User: The target is a C-type lectin domain-containing protein from Biomphalaria glabrata, possibly just one domain of it, and the binder is a 67-residue minibinder.

Target: MSCVKEGNRCSSFVFQAKTLSCVIGSTVVSTPSARSVEHTLYWIEQPVACPKRNLTLVTIDSIDSCLWFSYPVLANRSEASRNCTSNGGNLISVRSLNKLVVLRNSTFNTNLWTVGFLWIGLMFDKVNQTYYWDDDGSEINSDWQIEFFKNATILSTNDTCVSYYAIIWNSAFRYFCNMNLNYACEIYV

Starting binder: MIEIIDLKDNELSVNIYDEDDPDEDPKANIIAKVDENGKLKILAYVNMTKEEAEEYLEEAQEKYNSR

This is the structural model for those sequences.
């Protein structure tokens, strides 16, 4: 049982145990330590929310993040990554089927289908011959890699950038890094 | 310059390069499929307008037919 401390319109409340009611306070600030026998001061725990209304809150494996899509803005891979990081996030990390379902459902609800391809936060390391996620550099799980790339098409062996195509292939694939695509960013909250 | 690369399932990559440096990555790309009659149909186009893609597709069709 907790209350959200500050930075909100309502950061505290007084619980009246006798009536099982709450009195919402906005000025219980510097001296909340004194309590009567009839009242206990509580801080309201704020629900997790995205900082902007155009973001989609996602909770996967107890991890909260906010997604946003660049449509109609196009960028090459490095520009897309910089745009995400300049906003405090990264290109989306699609580490699980649950996350992929959210990504696909989001593309059905937007015009992303008209562009087709989407930059995601996965890169290929040519030296180690492994895929790694932009946000923390961790290697993709091998079982997930098999599923995520199951319908991949070979376009070039020299490219390190990874795109996702939901329409025909429903698969991640390596693509030319210089191409201007829509992208998805993820901001952890 | 156009290069056609066969993909799986009767799909093609049409890679469009600057003529000055063919060793670089393509400047633009079309993904197409080959229908039952040998006609190319666009699935996706990148770094070009729809009109440009249709023009490149005609050139690609001629090149495909000559293979």
């Amino acid at each position: 049982m907790s209350c959200v401390k500050e930075g909100n319109r309502c950061s505290s409340f007084v619980f009246q145990a006798k009536t099982l009611s709450c009195v919402i306070g906005s000025t219980v600030v510097s001296t909340p330590s004194a309590r009567s026998v009839e009242h206990t001061l509580y801080w309201i725990e704020q629900p997790v929310a995205c900082p902007k209304r155009n973001l989609t809150l996602v909770t996967i494996d107890s991890i909260d993040s906010c997604l946003w899509f660049s449509y109609p803005v196009l960028a090459n891979r490095s520009e897309a990554s910089r745009n995400c990081t300049s906003n405090g996030g990264n290109l989306i990390s699609v580490r699980s089927l649950n996350k992929l379902v959210v990504l696909r459902n989001s593309t059905f609800n937007t015009n992303l289908w008209t562009v087709g391809f989407l930059w995601i936060g996965l890169m290929f390391d040519k030296v180690n011959q492994t895929y790694y996620w932009d946000d923390d550099g961790s290697e993709i799980n091998s079982d997930w890699q098999i599923e995520f790339f199951k319908n991949a098409t070979i376009l070039s062996t020299n490219d390190t950038c990874v795109s996702y195509y939901a329409i025909i292939w429903n698969s991640a694939f390596r693509y030319f890094c210089n191409m201007n695509l829509n992208y998805a960013c993820e901001i952890y909250v | 310059m156009i290069e056609i690369i066969d993909l799986k399932d009767n799909e093609l990559s049409v890679n469009i390069y600057d003529e000055d440096d063919p060793d670089e990555d393509p400047k633009a790309n079309i993904i197409a499929k080959v229908d039952e009659n040998g006609k190319l149909k666009i699935l996706a186009y990148v770094n070009m307008t729809k009109e440009e893609a249709e023009e490149y597709l005609e050139e690609a069709q001629e090149k495909y037919n000559s293979r």

Where do they meet?

Expert: The binder's strands and loops lie against a loop-rich patch of the target that includes F117, L155, W169, Y175, F176, M179, N180 and L181. All structures and binding outcomes here are computed, and none is measured.

User: The first mutant is D25->Q. The binder's D25 sits in a loop near the target's D159, another negative charge. What happens?

Expert: Computed binding goes down sharply, and no reliable bound arrangement emerges. Removing a repulsion sounds helpful, so the contacts don't explain this.

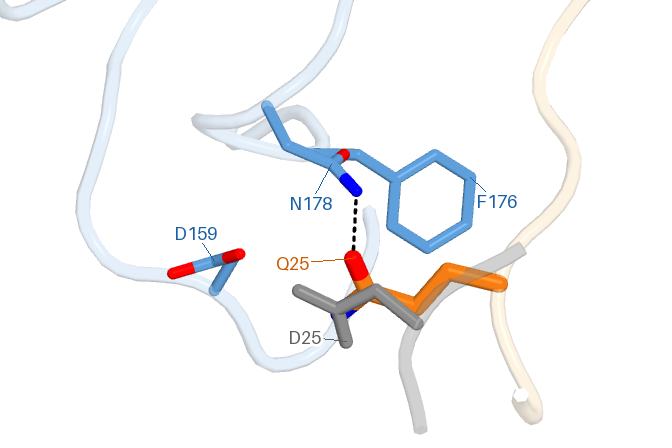
D25->Q near target D159, F176 and N178, with the old side chain gray, the new one orange and target residues blue. These views use one predicted model apiece and draw its polar contacts as dashes; some don't hold up in repeat predictions, and the text doesn't count them.

User: What about N15->K? On the binder's second strand, N15 only grazes the target's F176.

Expert: It scores far below the starting design and cannot be placed with confidence. A long, charged side chain may be a poor neighbor for that aromatic ring.

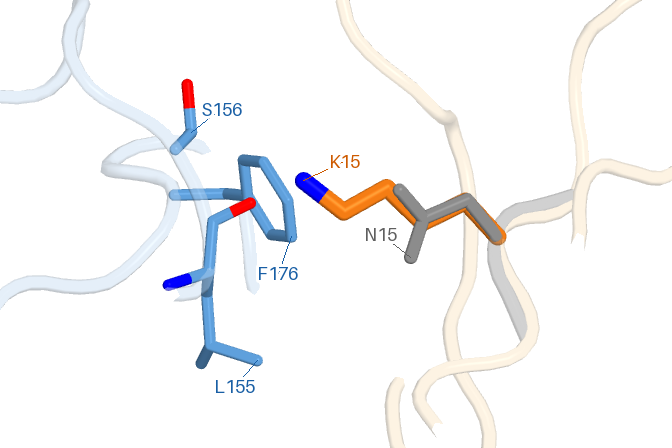
N15->K overlaid on the earlier design's pose, with target L155, S156 and F176.

User: On the binder's third strand, N29 hydrogen-bonds to the target's Y175 and rests against it and M179. How does N29->R do?

Expert: The predicted effect is strongly negative, again without a dependable complex. Arginine may be too long, or too costly to bury among these largely nonpolar residues.

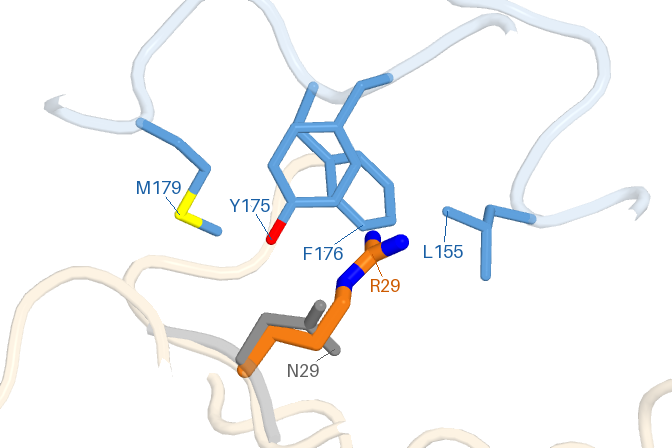
N29->R overlaid on the earlier design's pose, with target L155, Y175, F176 and M179.

User: K8, on the binder's first strand, hydrogen-bonds to the target backbone at N151 and A152. What does K8->H do?

Expert: Computed binding stays about level, so the starting design remains the reference. Histidine keeps the bond to N151, which suggests the one to A152 is dispensable.

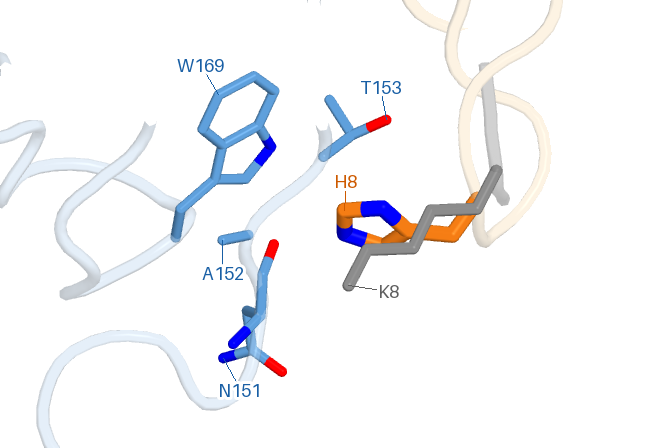
K8->H with target N151, A152, T153 and W169.

User: And N15->Y, at the binder position that brushes the target's F176?

Expert: The modelled interaction gets much weaker. Tyrosine does lie against F176, and binder L7 and E11 pick up target I154 and I168. However, binder L7 leaves T153, K8 loses its bond to N151, and N29 no longer packs against Y175. Both larger residues tried here do badly, so room may be limited.

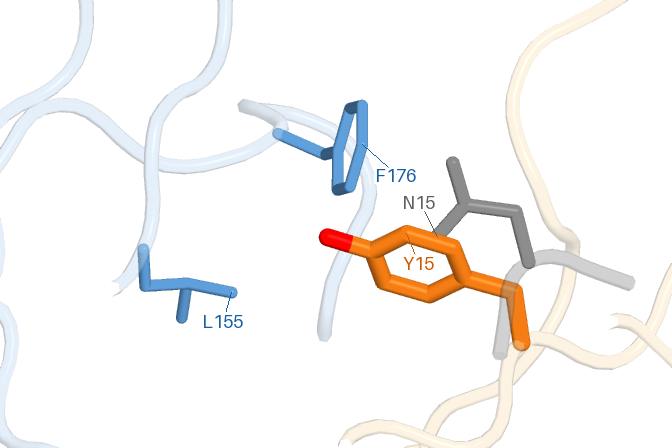
N15->Y with target L155 and F176.

User: Next is N29->H, replacing the asparagine that bonds to the target's Y175 and touches M179.

Expert: This is expected to enhance affinity, and it becomes the best design so far. Histidine keeps the Y175 hydrogen bond and nestles among target L155, Y175, F176 and M179, while binder L43 gains contact with I168. A compact, polar ring probably fills this hydrophobic spot better than asparagine, without arginine's length and full charge.

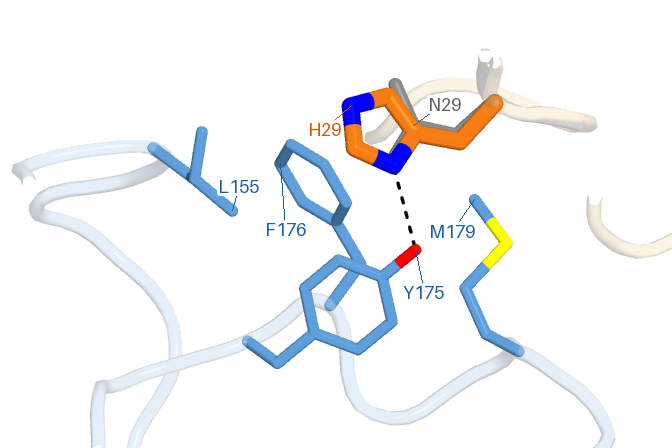
N29->H with target L155, Y175, F176 and M179.

User: With H29 in place, binder K8 bonds to the target backbone at N151 alone. How does K8->E fare?

Expert: It scores below the best design so far. Glutamate leans on the target's I154 instead, and binder L43 loses I168, despite some added packing elsewhere. A carboxylate cannot donate a hydrogen bond to a backbone carbonyl, which may be the cost.

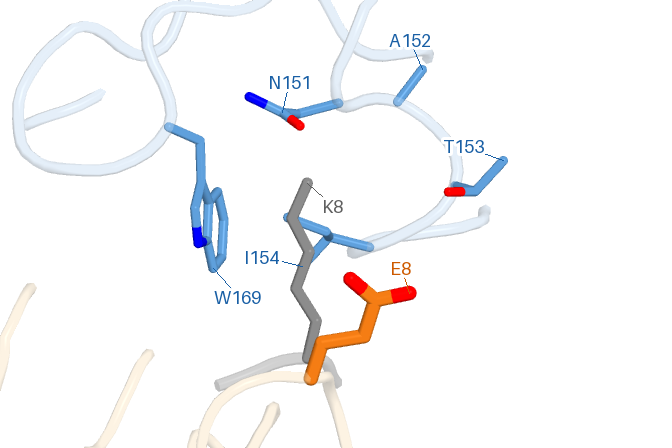
K8->E with target N151, A152, T153, I154 and W169.

User: The binder's loop residue P26 rests on the target's F176, and its backbone bonds to N178. What comes of P26->V?

Expert: Computed binding goes down steeply, with no trustworthy placement on the target. Proline restricts the backbone, and this design may depend on that restraint, though there are no new contacts to judge by.

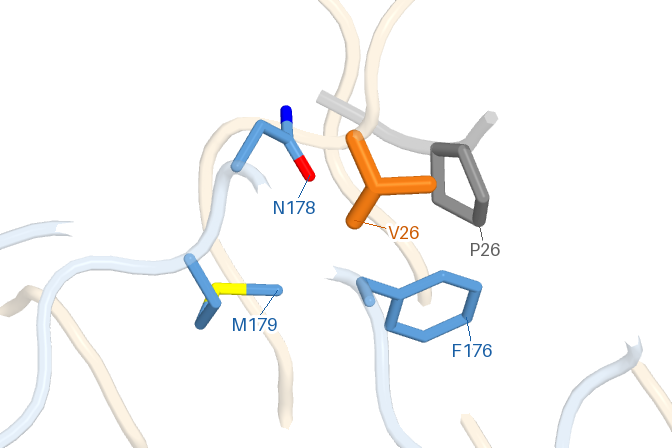
P26->V with target F176, N178 and M179.

User: What if K8->P replaces the lysine that bonds to the target's N151?

Expert: The predicted effect is negative. Proline touches the target's I154 but makes no bond to N151, and binder L7 trades L155 for I154. Proline has no hydrogen to donate and also tends to disturb strands.

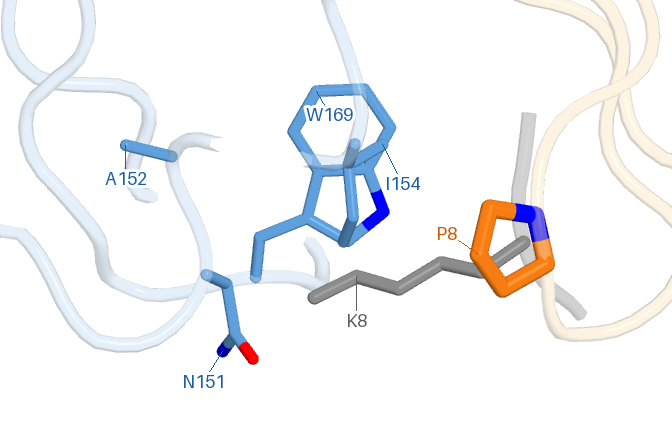
K8->P with target N151, A152, I154 and W169.

User: And K8->L, starting from that same lysine and its N151 bond?

Expert: Leucine is expected to reduce affinity too. It settles against the target's I154, and binder V46 loses F117, although E11 gains packing on W169. All three substitutions that drop the N151 bond fare worse, so in this design nonpolar contact apparently cannot replace it.

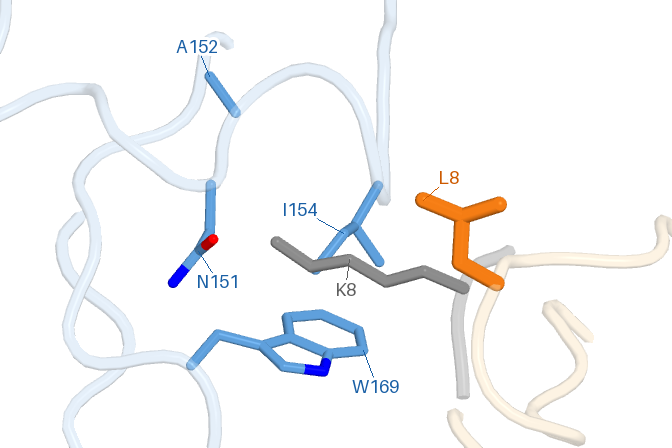
K8->L with target N151, A152, I154 and W169.

User: The binder's loop residue N47 touches target M179 and N180, hydrogen-bonding to both the backbone and side chain of N180. What about N47->Y?

Expert: The modelled interaction gets far weaker, and the binder finds no convincing position. Asparagine's small amide can both donate and accept hydrogen bonds, and a bulky tyrosine probably cannot reproduce that geometry.

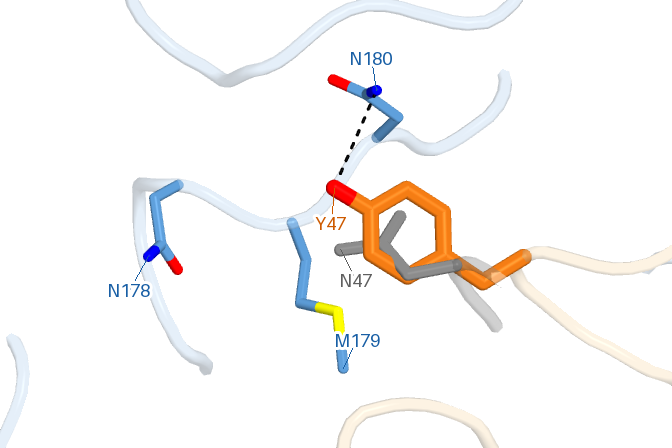
N47->Y with target N178, M179 and N180.

User: A28, on the binder's third strand, makes only glancing contact with the target's M179. How does A28->V do?

Expert: It scores far below the best design so far, and its placement is unreliable. A branched side chain might crowd the interface or the binder's own fold, but so faint a contact settles little.

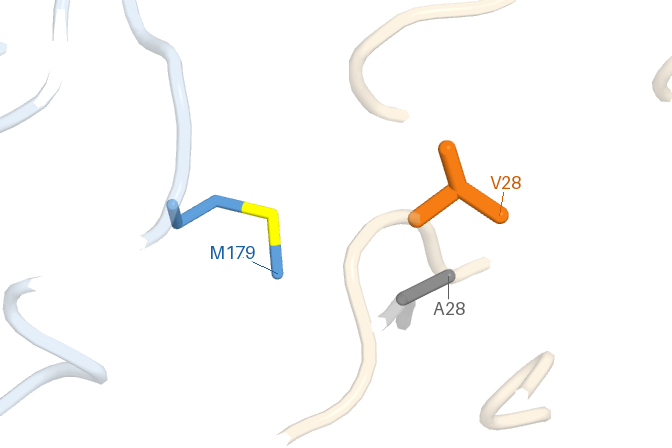
A28->V with target M179.

User: On the binder's fourth strand, A44 just reaches target V115, F117 and Y165. What does A44->S do?

Expert: Computed binding goes up, and S44 joins H29 in the best design so far. Serine hydrogen-bonds to the backbone of V115 and to Y165, and also packs against Y165. Its hydroxyl likely satisfies nearby polar groups while adding little bulk.

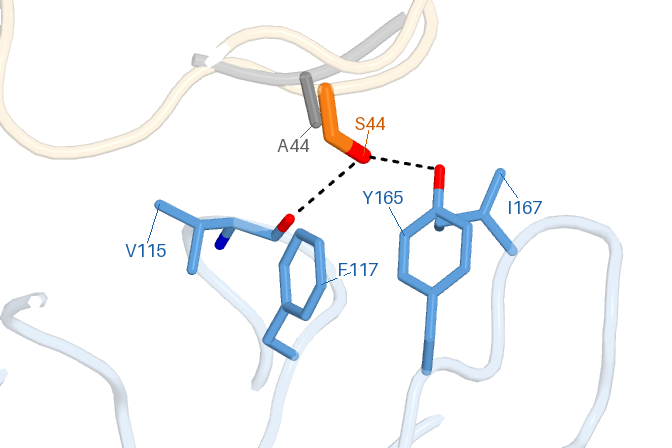
A44->S with target V115, F117, Y165 and I167.

User: E11, on the binder's second strand, lies against target I168 and W169 and hydrogen-bonds to W169. What about E11->D?

Expert: The predicted effect is neutral, so E11 stays. The shorter aspartate keeps only the packing against W169, while binder L7 and K8 gain target I154 and L7 leaves T153. The hydrogen bond seems to contribute little.

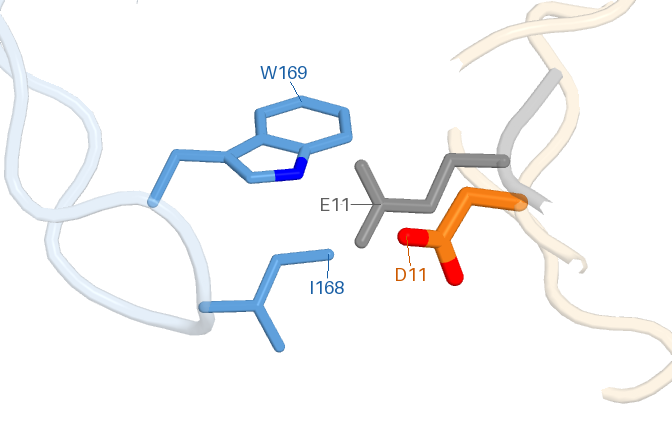
E11->D with target I168 and W169.

User: L43, on the binder's fourth strand, contacts the target's I168. How does L43->A compare?

Expert: It scores about even with the best design so far, and L43 is kept. Alanine scarcely reaches target Y165 and I167, but binder K33 now meets I168, perhaps compensating.

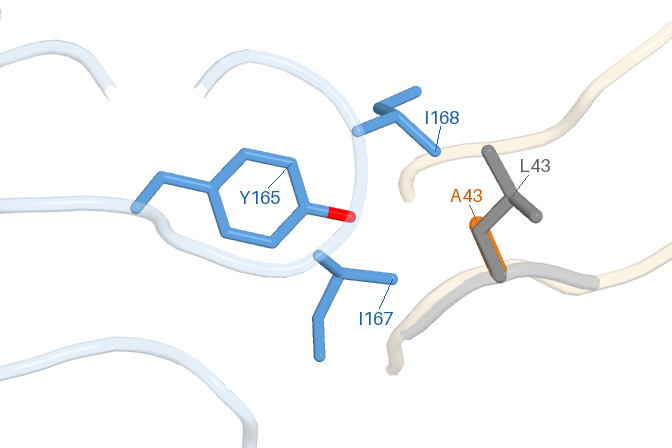
L43->A with target Y165, I167 and I168.

User: Now P26->V comes on the design carrying H29 and S44. Proline still touches the target's F176 and bonds through its backbone to N178.

Expert: This time the modelled interaction gets stronger, and V26 is carried forward. Valine keeps both contacts and adds the target's M179. Binder N47 gains a bond to the N178 backbone, L7 and K8 move against I154, and D25 is no longer close to D159, though E11 loses its W169 bond and L7 leaves T153.

This mutant differs from the earlier V26 mutant only by S44. Perhaps serine's anchoring lets the loop do without proline's stiffness and benefit from valine's nonpolar surface.

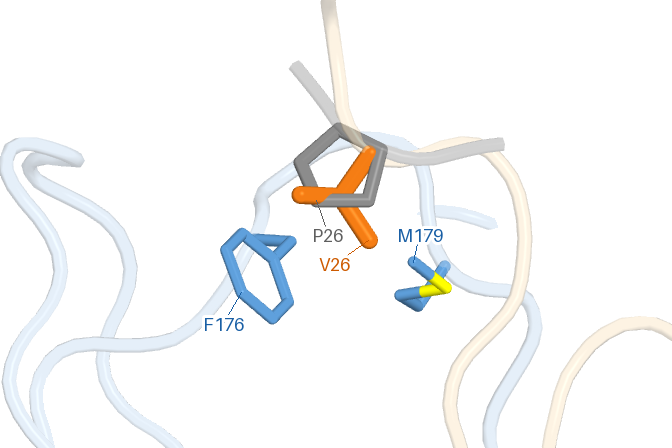
P26->V with target F176 and M179.

User: In this design, binder L43 still rests on the target's I168. What happens with L43->N?

Expert: It is expected to reduce affinity. Asparagine only skims target Y165 and I168. Binder K8 and E11 recover their hydrogen bonds and V46 regains F117, but L7 and K8 lose I154 and I31 loses F117. Since alanine was tolerated, a polar amide on this hydrophobic surface seems a likelier problem than lost bulk.

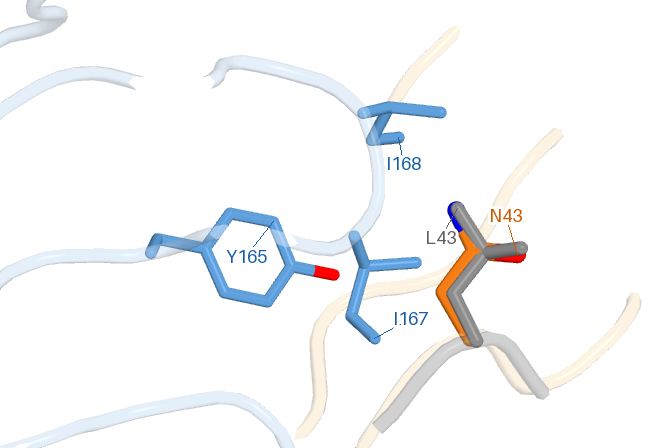
L43->N with target Y165, I167 and I168.

User: And E11->A? Binder E11 now touches target I168 and W169 without a hydrogen bond.

Expert: Computed binding is essentially unchanged, and the edit is not kept. Alanine still meets W169, and binder D9 forms a hydrogen bond to it. As with aspartate, the result suggests that glutamate is not required.

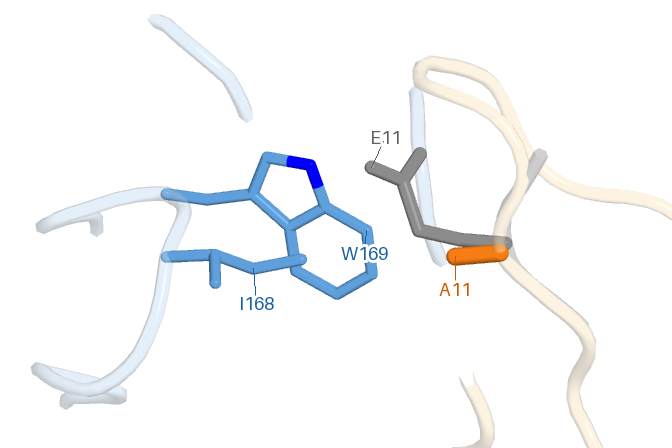
E11->A with target I168 and W169.

User: Which design comes out best overall?

Expert: The one carrying P26->V/N29->H/A44->S. Its predicted binding is far above that of the starting design, and its interface is modelled with confidence.

Final binder: MIEIIDLKDNELSVNIYDEDDPDEDVKAHIIAKVDENGKLKILSYVNMTKEEAEEYLEEAQEKYNSR

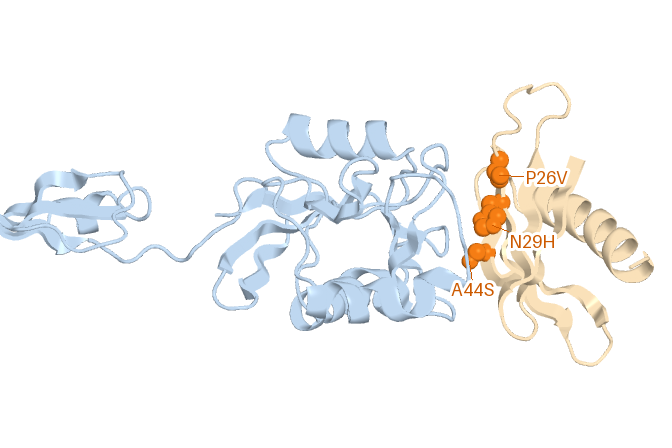
The whole final complex, with the target pale blue, the binder pale orange and the changed side chains as orange spheres.

User: So what does this target want from a binder?

Expert: The predictions favor close packing on its hydrophobic residues, supported by compact hydrogen-bonding side chains. At binder position 29, that means histidine, which fits among target L155, Y175, F176 and M179 and bonds to Y175. Position 44 favors serine, whose bond to the target's Y165 persists in the final design. Position 47 favors keeping asparagine for its bonds to target N178 and N180. Valine at 26 covers target F176 and M179, but is favored only alongside S44.

Binder L7, I31 and V46 supply further nonpolar contact, with target I154, L155, F117, Y165, W169, M179 and L181, though none was varied. Position 11 is tolerant, and 43 accepts leucine or alanine. Position 8 does best with lysine or histidine, although the final K8 lies against the target's I154 without bonding to N151, so that bond is not always needed.

The predictions disfavor larger side chains at binder positions 15 and 28, arginine at 29, tyrosine at 47, asparagine at 43, and glutamate, proline or leucine at 8. They also disfavor glutamine at 25, even though it removes an apparent charge repulsion.